Fitting a nanobody to a bacterial EthD domain-containing protein

The starting design is a nanobody of 122 residues: AVQLQASGGGFVQPGGSLRLSCAASGFIFRSYYMNWFRQAPGKEREFVSEIVPRSGRTYYADSVKGRFTISRDNSKNTVYLQMNSLRAEDTATYYCAKNRGTWSTGYAYDYWGQGTQVTVSS

Its target is a bacterial EthD domain-containing protein: MEYYYKVKWGQQDEFIALYKKNHHPLLKVLVDAGYALSVHAAYPILHLPESARWDYRVTVVFRDAAIALSEPPPEWERARERLYPDQERFKQEEQRRFELLEAHWDVAVSDLDLD

The binder's CDR3 loop sets W103 among target L30, F62, P72, P73 and W76, and lays Y107 against target W76, R80, F90 and E94. In CDR2, binder E50 forms salt bridges with target R80 and K91, while binder R57 and Y59 meet target E81. All structures and binding changes described here are computed predictions, not experimental observations. Each mutant is compared with its parent, the best design up to that point.

What do R57G, Y59R and A108E together do to the strength of the complex? Nothing notable, by prediction. Binder G57 gives up the salt bridge to target E81, while R59 trades a hydrogen bond to E81 for a salt bridge to target E77, close to the like charge of R80. In CDR3, E108 adds a hydrogen bond to target H104. Gains and losses may cancel, and the parent stays.

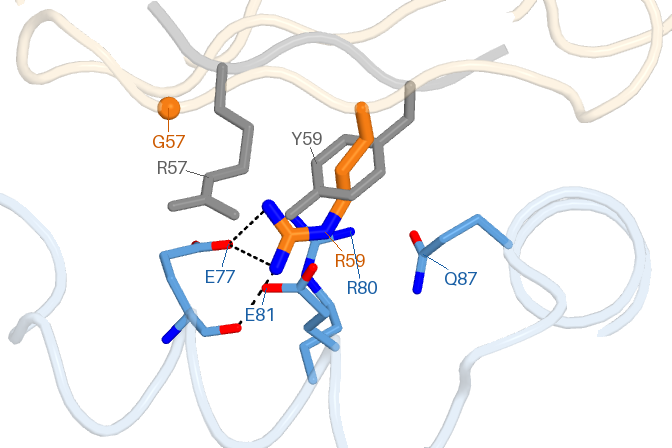
Y59R and R57G are shown with old side chains in gray, new ones in orange, and target E77, R80, E81 and Q87 in blue. The close-ups each come from a single predicted structure, whose polar contacts are dashed; the discussion ignores those that don't recur across predictions.

So if I introduce W103F, S104P and T105I in CDR3, does binding go down? No, it is predicted to hold steady. Binder F103 keeps much of the tryptophan's packing, P104 meets target F62, and I105 rests on target Y3. The side-chain hydrogen bonds to target S70, Y3 and D106 disappear, perhaps offsetting the new nonpolar contacts. The swaps are set aside.

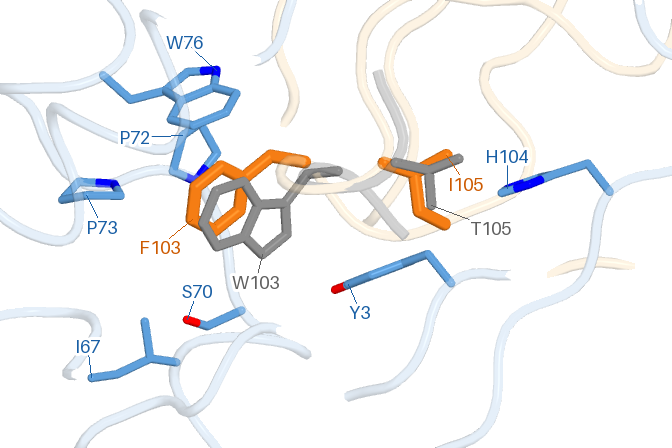
W103F and T105I are shown with target Y3, I67, S70, P72, P73 and W76.

Would the R54K mutant bind the target less well than the parent? No, it is expected to bind about as well. The CDR2 arginine rests against target E71, which lysine only grazes. The positive charge survives, and the lost packing seems to matter little. The parent keeps R54.

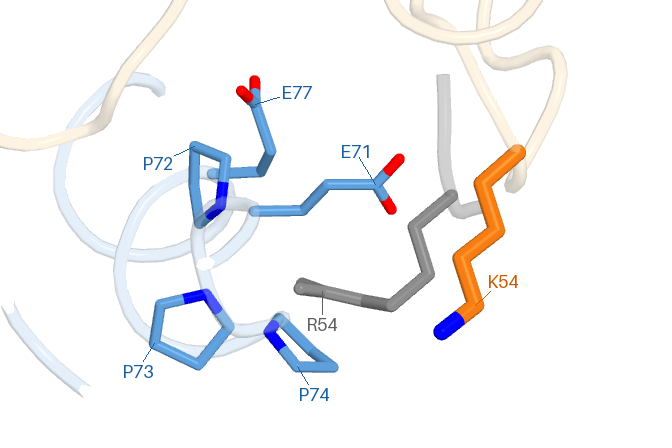
R54K is shown with target E71, P72, P73, P74 and E77.

True or false: T102S with W103F would boost the binder's affinity. True, predicted affinity goes up, and this mutant becomes the parent. Binder position 102 loses its backbone hydrogen bond to target D106. F103 lets go of target S70 and E71 but adds packing against Y3 and L27 and a backbone hydrogen bond to H23. Next door, binder S104 switches its hydrogen bonds from target Y3 and H23 to Y5 and D106. The loop appears to settle differently into the hydrophobic pocket. W103F brings no gain in its earlier combination, so neither swap can claim the credit alone.

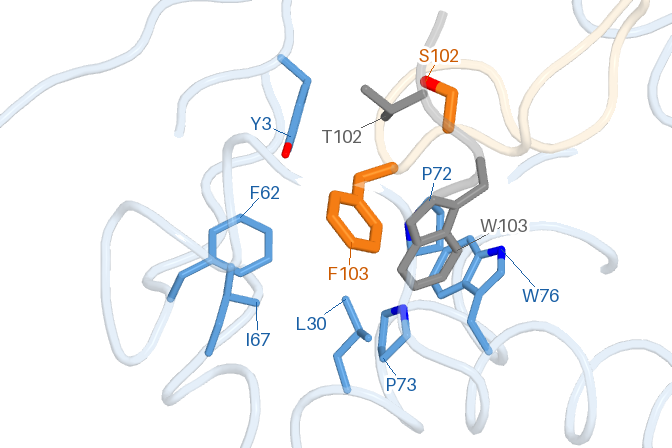
W103F and T102S are shown with target Y3, L30, F62, P72 and W76, the old binder laid onto the new pose.

What does Y107V do to the strength of the complex? It weakens it greatly in the prediction. In the parent, this CDR3 tyrosine lies against target L26, W76, R80 and F90, with hydrogen bonds to W76 and, through the backbone, K91. Valine keeps R80 and F90 and touches E94, but loses the rest. It is probably too short to span the site, and Y107 stays.

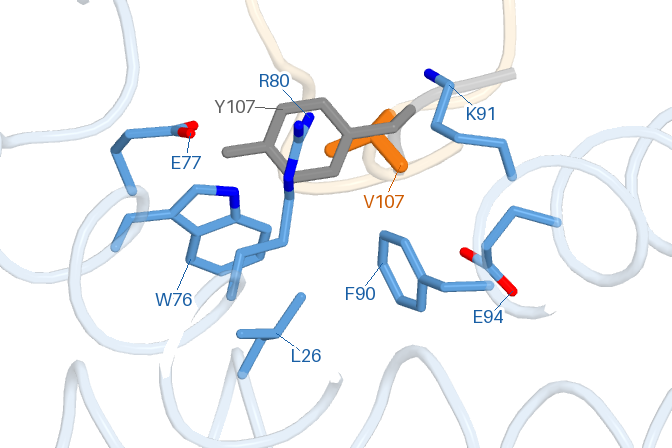
Y107V is shown with target L26, W76, R80, F90, K91 and E94.

If I introduce P53S in CDR2, does binding go down? No, computed binding holds steady. Neither proline nor serine makes lasting contact with the target, and the small shifts elsewhere seem to have little net effect. The parent is unchanged.

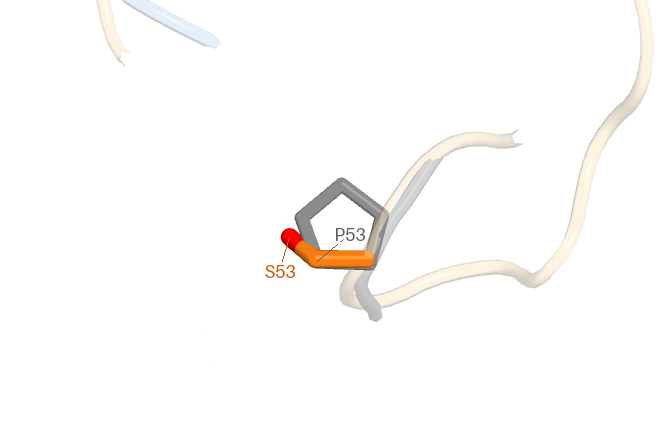
P53S is shown with the old binder laid onto the new pose and no target residue near enough to draw.

Would the G106I mutant bind less well than the parent? No, about as well, according to the prediction. Binder G106 only skims the target, whereas isoleucine presses on target P72 and W76. However, binder F103 loses target L27, and S104 loses its backbone hydrogen bond to target Y5. The added bulk may gain contact at its neighbors' expense, and glycine is retained.

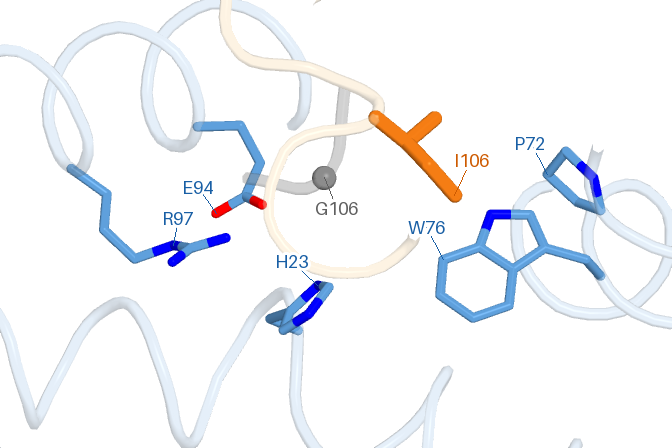
G106I is shown with target H23, P72, W76, E94 and R97.

True or false: Y107M would raise affinity for the target. False; modelled affinity goes down, and the swap is dropped. Methionine reaches target R80 and F90 and makes a backbone hydrogen bond to E94, but like valine it misses L26 and W76. The penalty is smaller than valine's, which suggests that a long, flexible chain replaces part of what the tyrosine supplies.

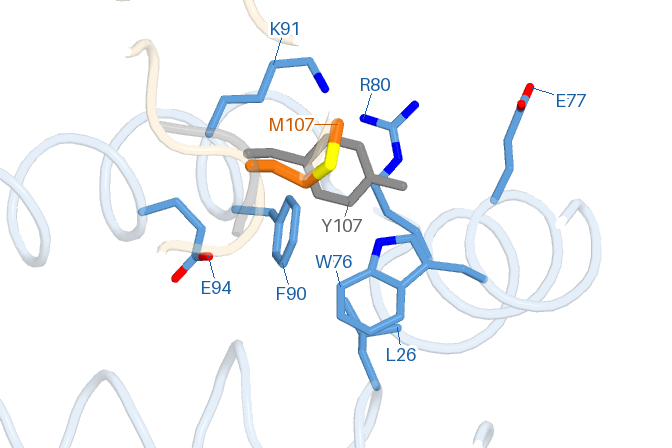
Y107M is shown with target L26, W76, R80, F90 and E94.

What does pairing G101A with Y107M do to the complex? It is predicted to weaken it. Binder A101 makes firmer contact with target P72 than glycine does, but M107 again lacks target L26 and W76, and binder Y33 loses its hydrogen bond to target E77. Since Y107M alone also falls behind, the missing tyrosine is the likely cause. Neither swap is kept.

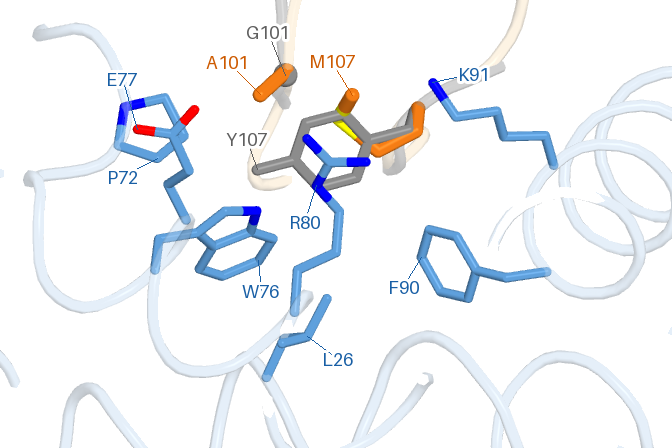
Y107M and G101A are shown with target L26, P72, W76, R80 and F90.

So if I introduce G101P, S104D and T105I, does binding go down? No, predicted binding goes up, and all three CDR3 swaps pass into the parent. Binder D104 takes a hydrogen bond to target H104 in place of serine's bond to target D106, whose like charge lies nearby. I105 covers target F98 and H104 as threonine does, with a more hydrophobic side chain, and P101 brushes target P72 and W76. Binder Y107 also gains a backbone hydrogen bond to target E94. A stiffer loop or better nonpolar packing could be responsible, but the contributions cannot be separated.

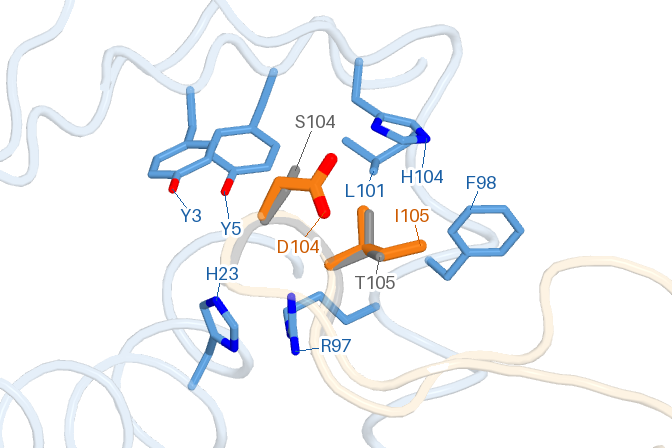
S104D and T105I are shown with target Y3, Y5, F98 and H104.

Would the N99F mutant bind less well than the parent? No, it is predicted to bind better, and it becomes the new parent. Binder N99, at the base of CDR3, has no persistent target contact, and phenylalanine only just reaches target K91. The contacts do not explain this gain, though the ring might help support the loop.

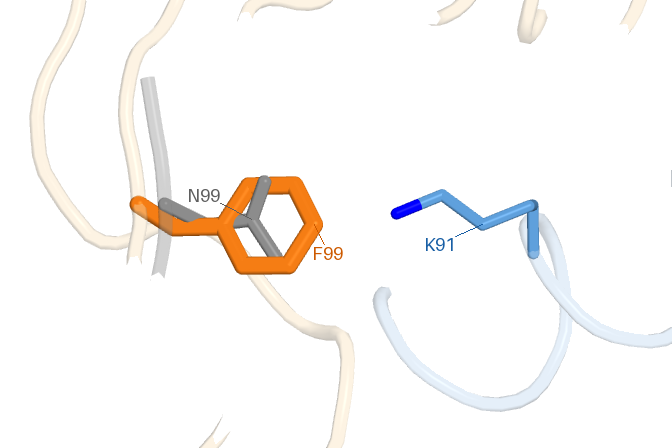
N99F is shown with target K91.

True or false: Y109W in CDR3 would boost affinity. False; computed affinity falls, so tyrosine stays. Both residues lean on target Q95 and make a backbone hydrogen bond to it. Elsewhere, binder framework residues R45 and F47 lose backbone hydrogen bonds to target Q92, while binder E50 loses its packing against target K91 and nears the like charge of E77. The larger ring may nudge this part of the interface out of position.

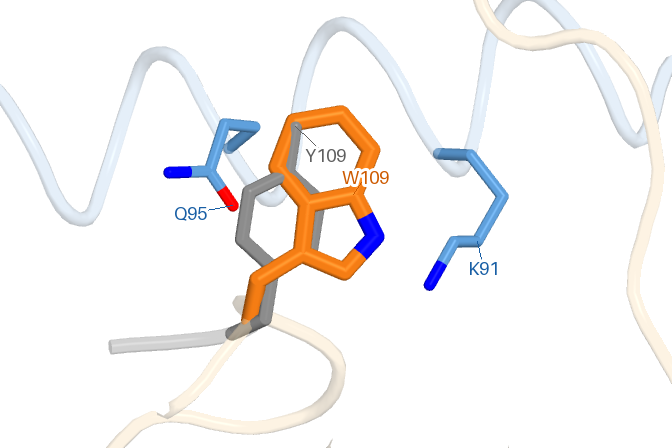
Y109W is shown with target K91 and Q95.

What does Y59T do to the strength of the complex? It weakens the modelled complex sharply and is not kept. The CDR2 tyrosine hydrogen-bonds to target E77 and E81 and lies along R80, E81 and Q87. Threonine retains only Q87, and the framework bonds to target Q92 go too. Reach probably matters here, since the long arginine, tolerated in the first mutant alongside other swaps, still gets to E77 and R80.

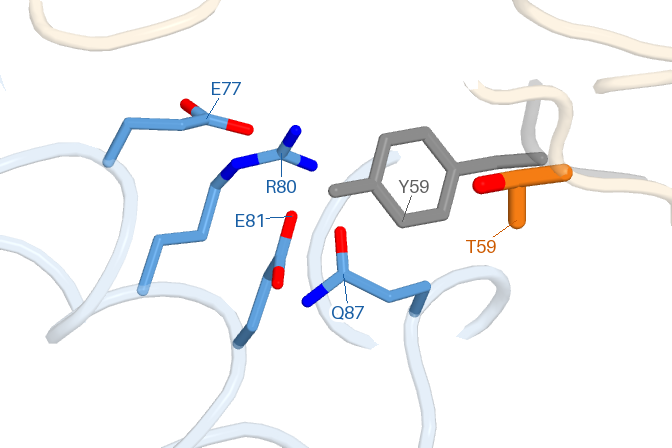
Y59T is shown with target E77, R80, E81 and Q87.

If I introduce F103V, does binding go down? No, it is expected to stay level. Valine keeps target Y3, L27 and F62 and the backbone hydrogen bond to H23, while giving up L30, P72, P73 and W76. Binder P101 now settles against target W76, which may compensate. An aromatic ring seems dispensable at 103 in this version of the loop, although the parent keeps phenylalanine.

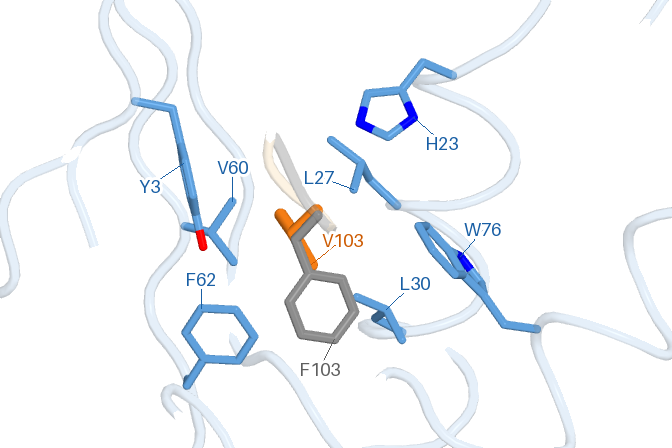
F103V is shown with target Y3, H23, L27, L30, F62 and W76.

Would the R57E mutant bind less well than the parent? Yes, far less well by prediction, so arginine stays. A salt bridge to target E81 gives way to neighboring negative charges, and binder E50 also ends up near target E77. Repulsion is a likely cause beyond the lost bridge, because the first mutant tolerates glycine here, albeit with a new arginine at 59.

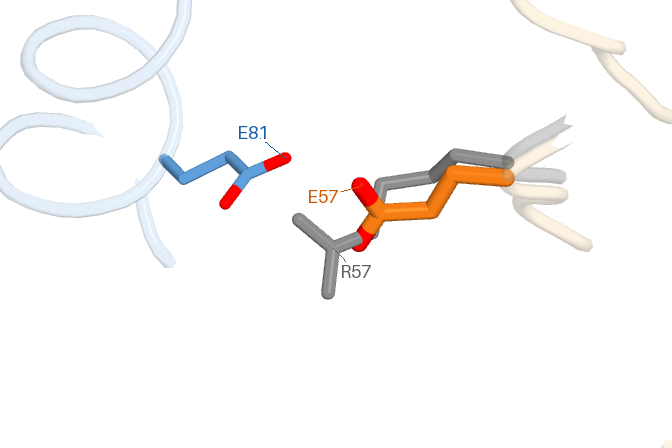
R57E is shown with target E81.

True or false: Y33N, R57Y and A108I together would boost affinity. False; predicted affinity drops steeply, and the parent stands. Binder I108 adds contact with target E94, but N33 in CDR1 loses the tyrosine's hydrogen bond and packing with target E77, and Y57 cannot replace the salt bridge to E81. Losing hold of both glutamates plausibly outweighs the new packing, though no single swap can be blamed.

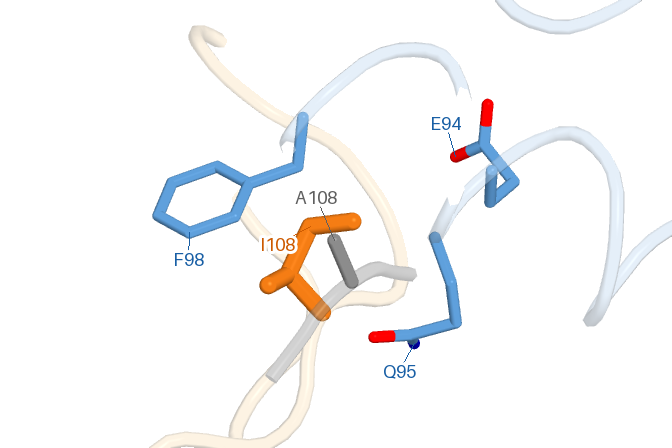
A108I is shown with target E94, Q95 and F98.

The best design carries N99F, G101P, T102S, W103F, S104D and T105I, all in CDR3, and is predicted to bind far better than the start. Its sequence is: AVQLQASGGGFVQPGGSLRLSCAASGFIFRSYYMNWFRQAPGKEREFVSEIVPRSGRTYYADSVKGRFTISRDNSKNTVYLQMNSLRAEDTATYYCAKFRPSFDIGYAYDYWGQGTQVTVSS

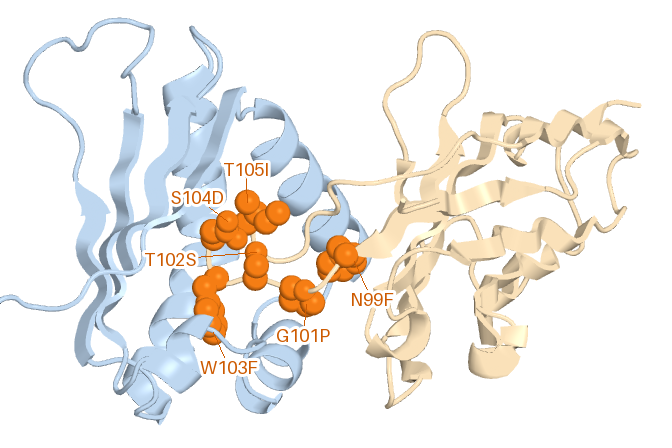
The whole final complex is shown with the target in pale blue, the binder in pale orange, and side chains that differ from the start as orange spheres.

The predictions favor a binder with tyrosine at 107, spanning target L26, W76, R80 and F90, and a long hydrogen-bonding side chain at 59, such as tyrosine. They favor meeting the acidic target residues E77 and E81 with hydrogen-bond donors and positive charge, as binder Y33, R57 and Y59 do. Binder position 103 suits a hydrophobic residue facing target Y3, L27 and F62, with valine about as good as phenylalanine. Around it, the binder does well with F99, with S102 as introduced beside F103, and with P101, D104 and I105 as a group. The predictions count against a negative charge at binder position 57, a short side chain at 59, loss of the tyrosine at 107, and tryptophan at 109.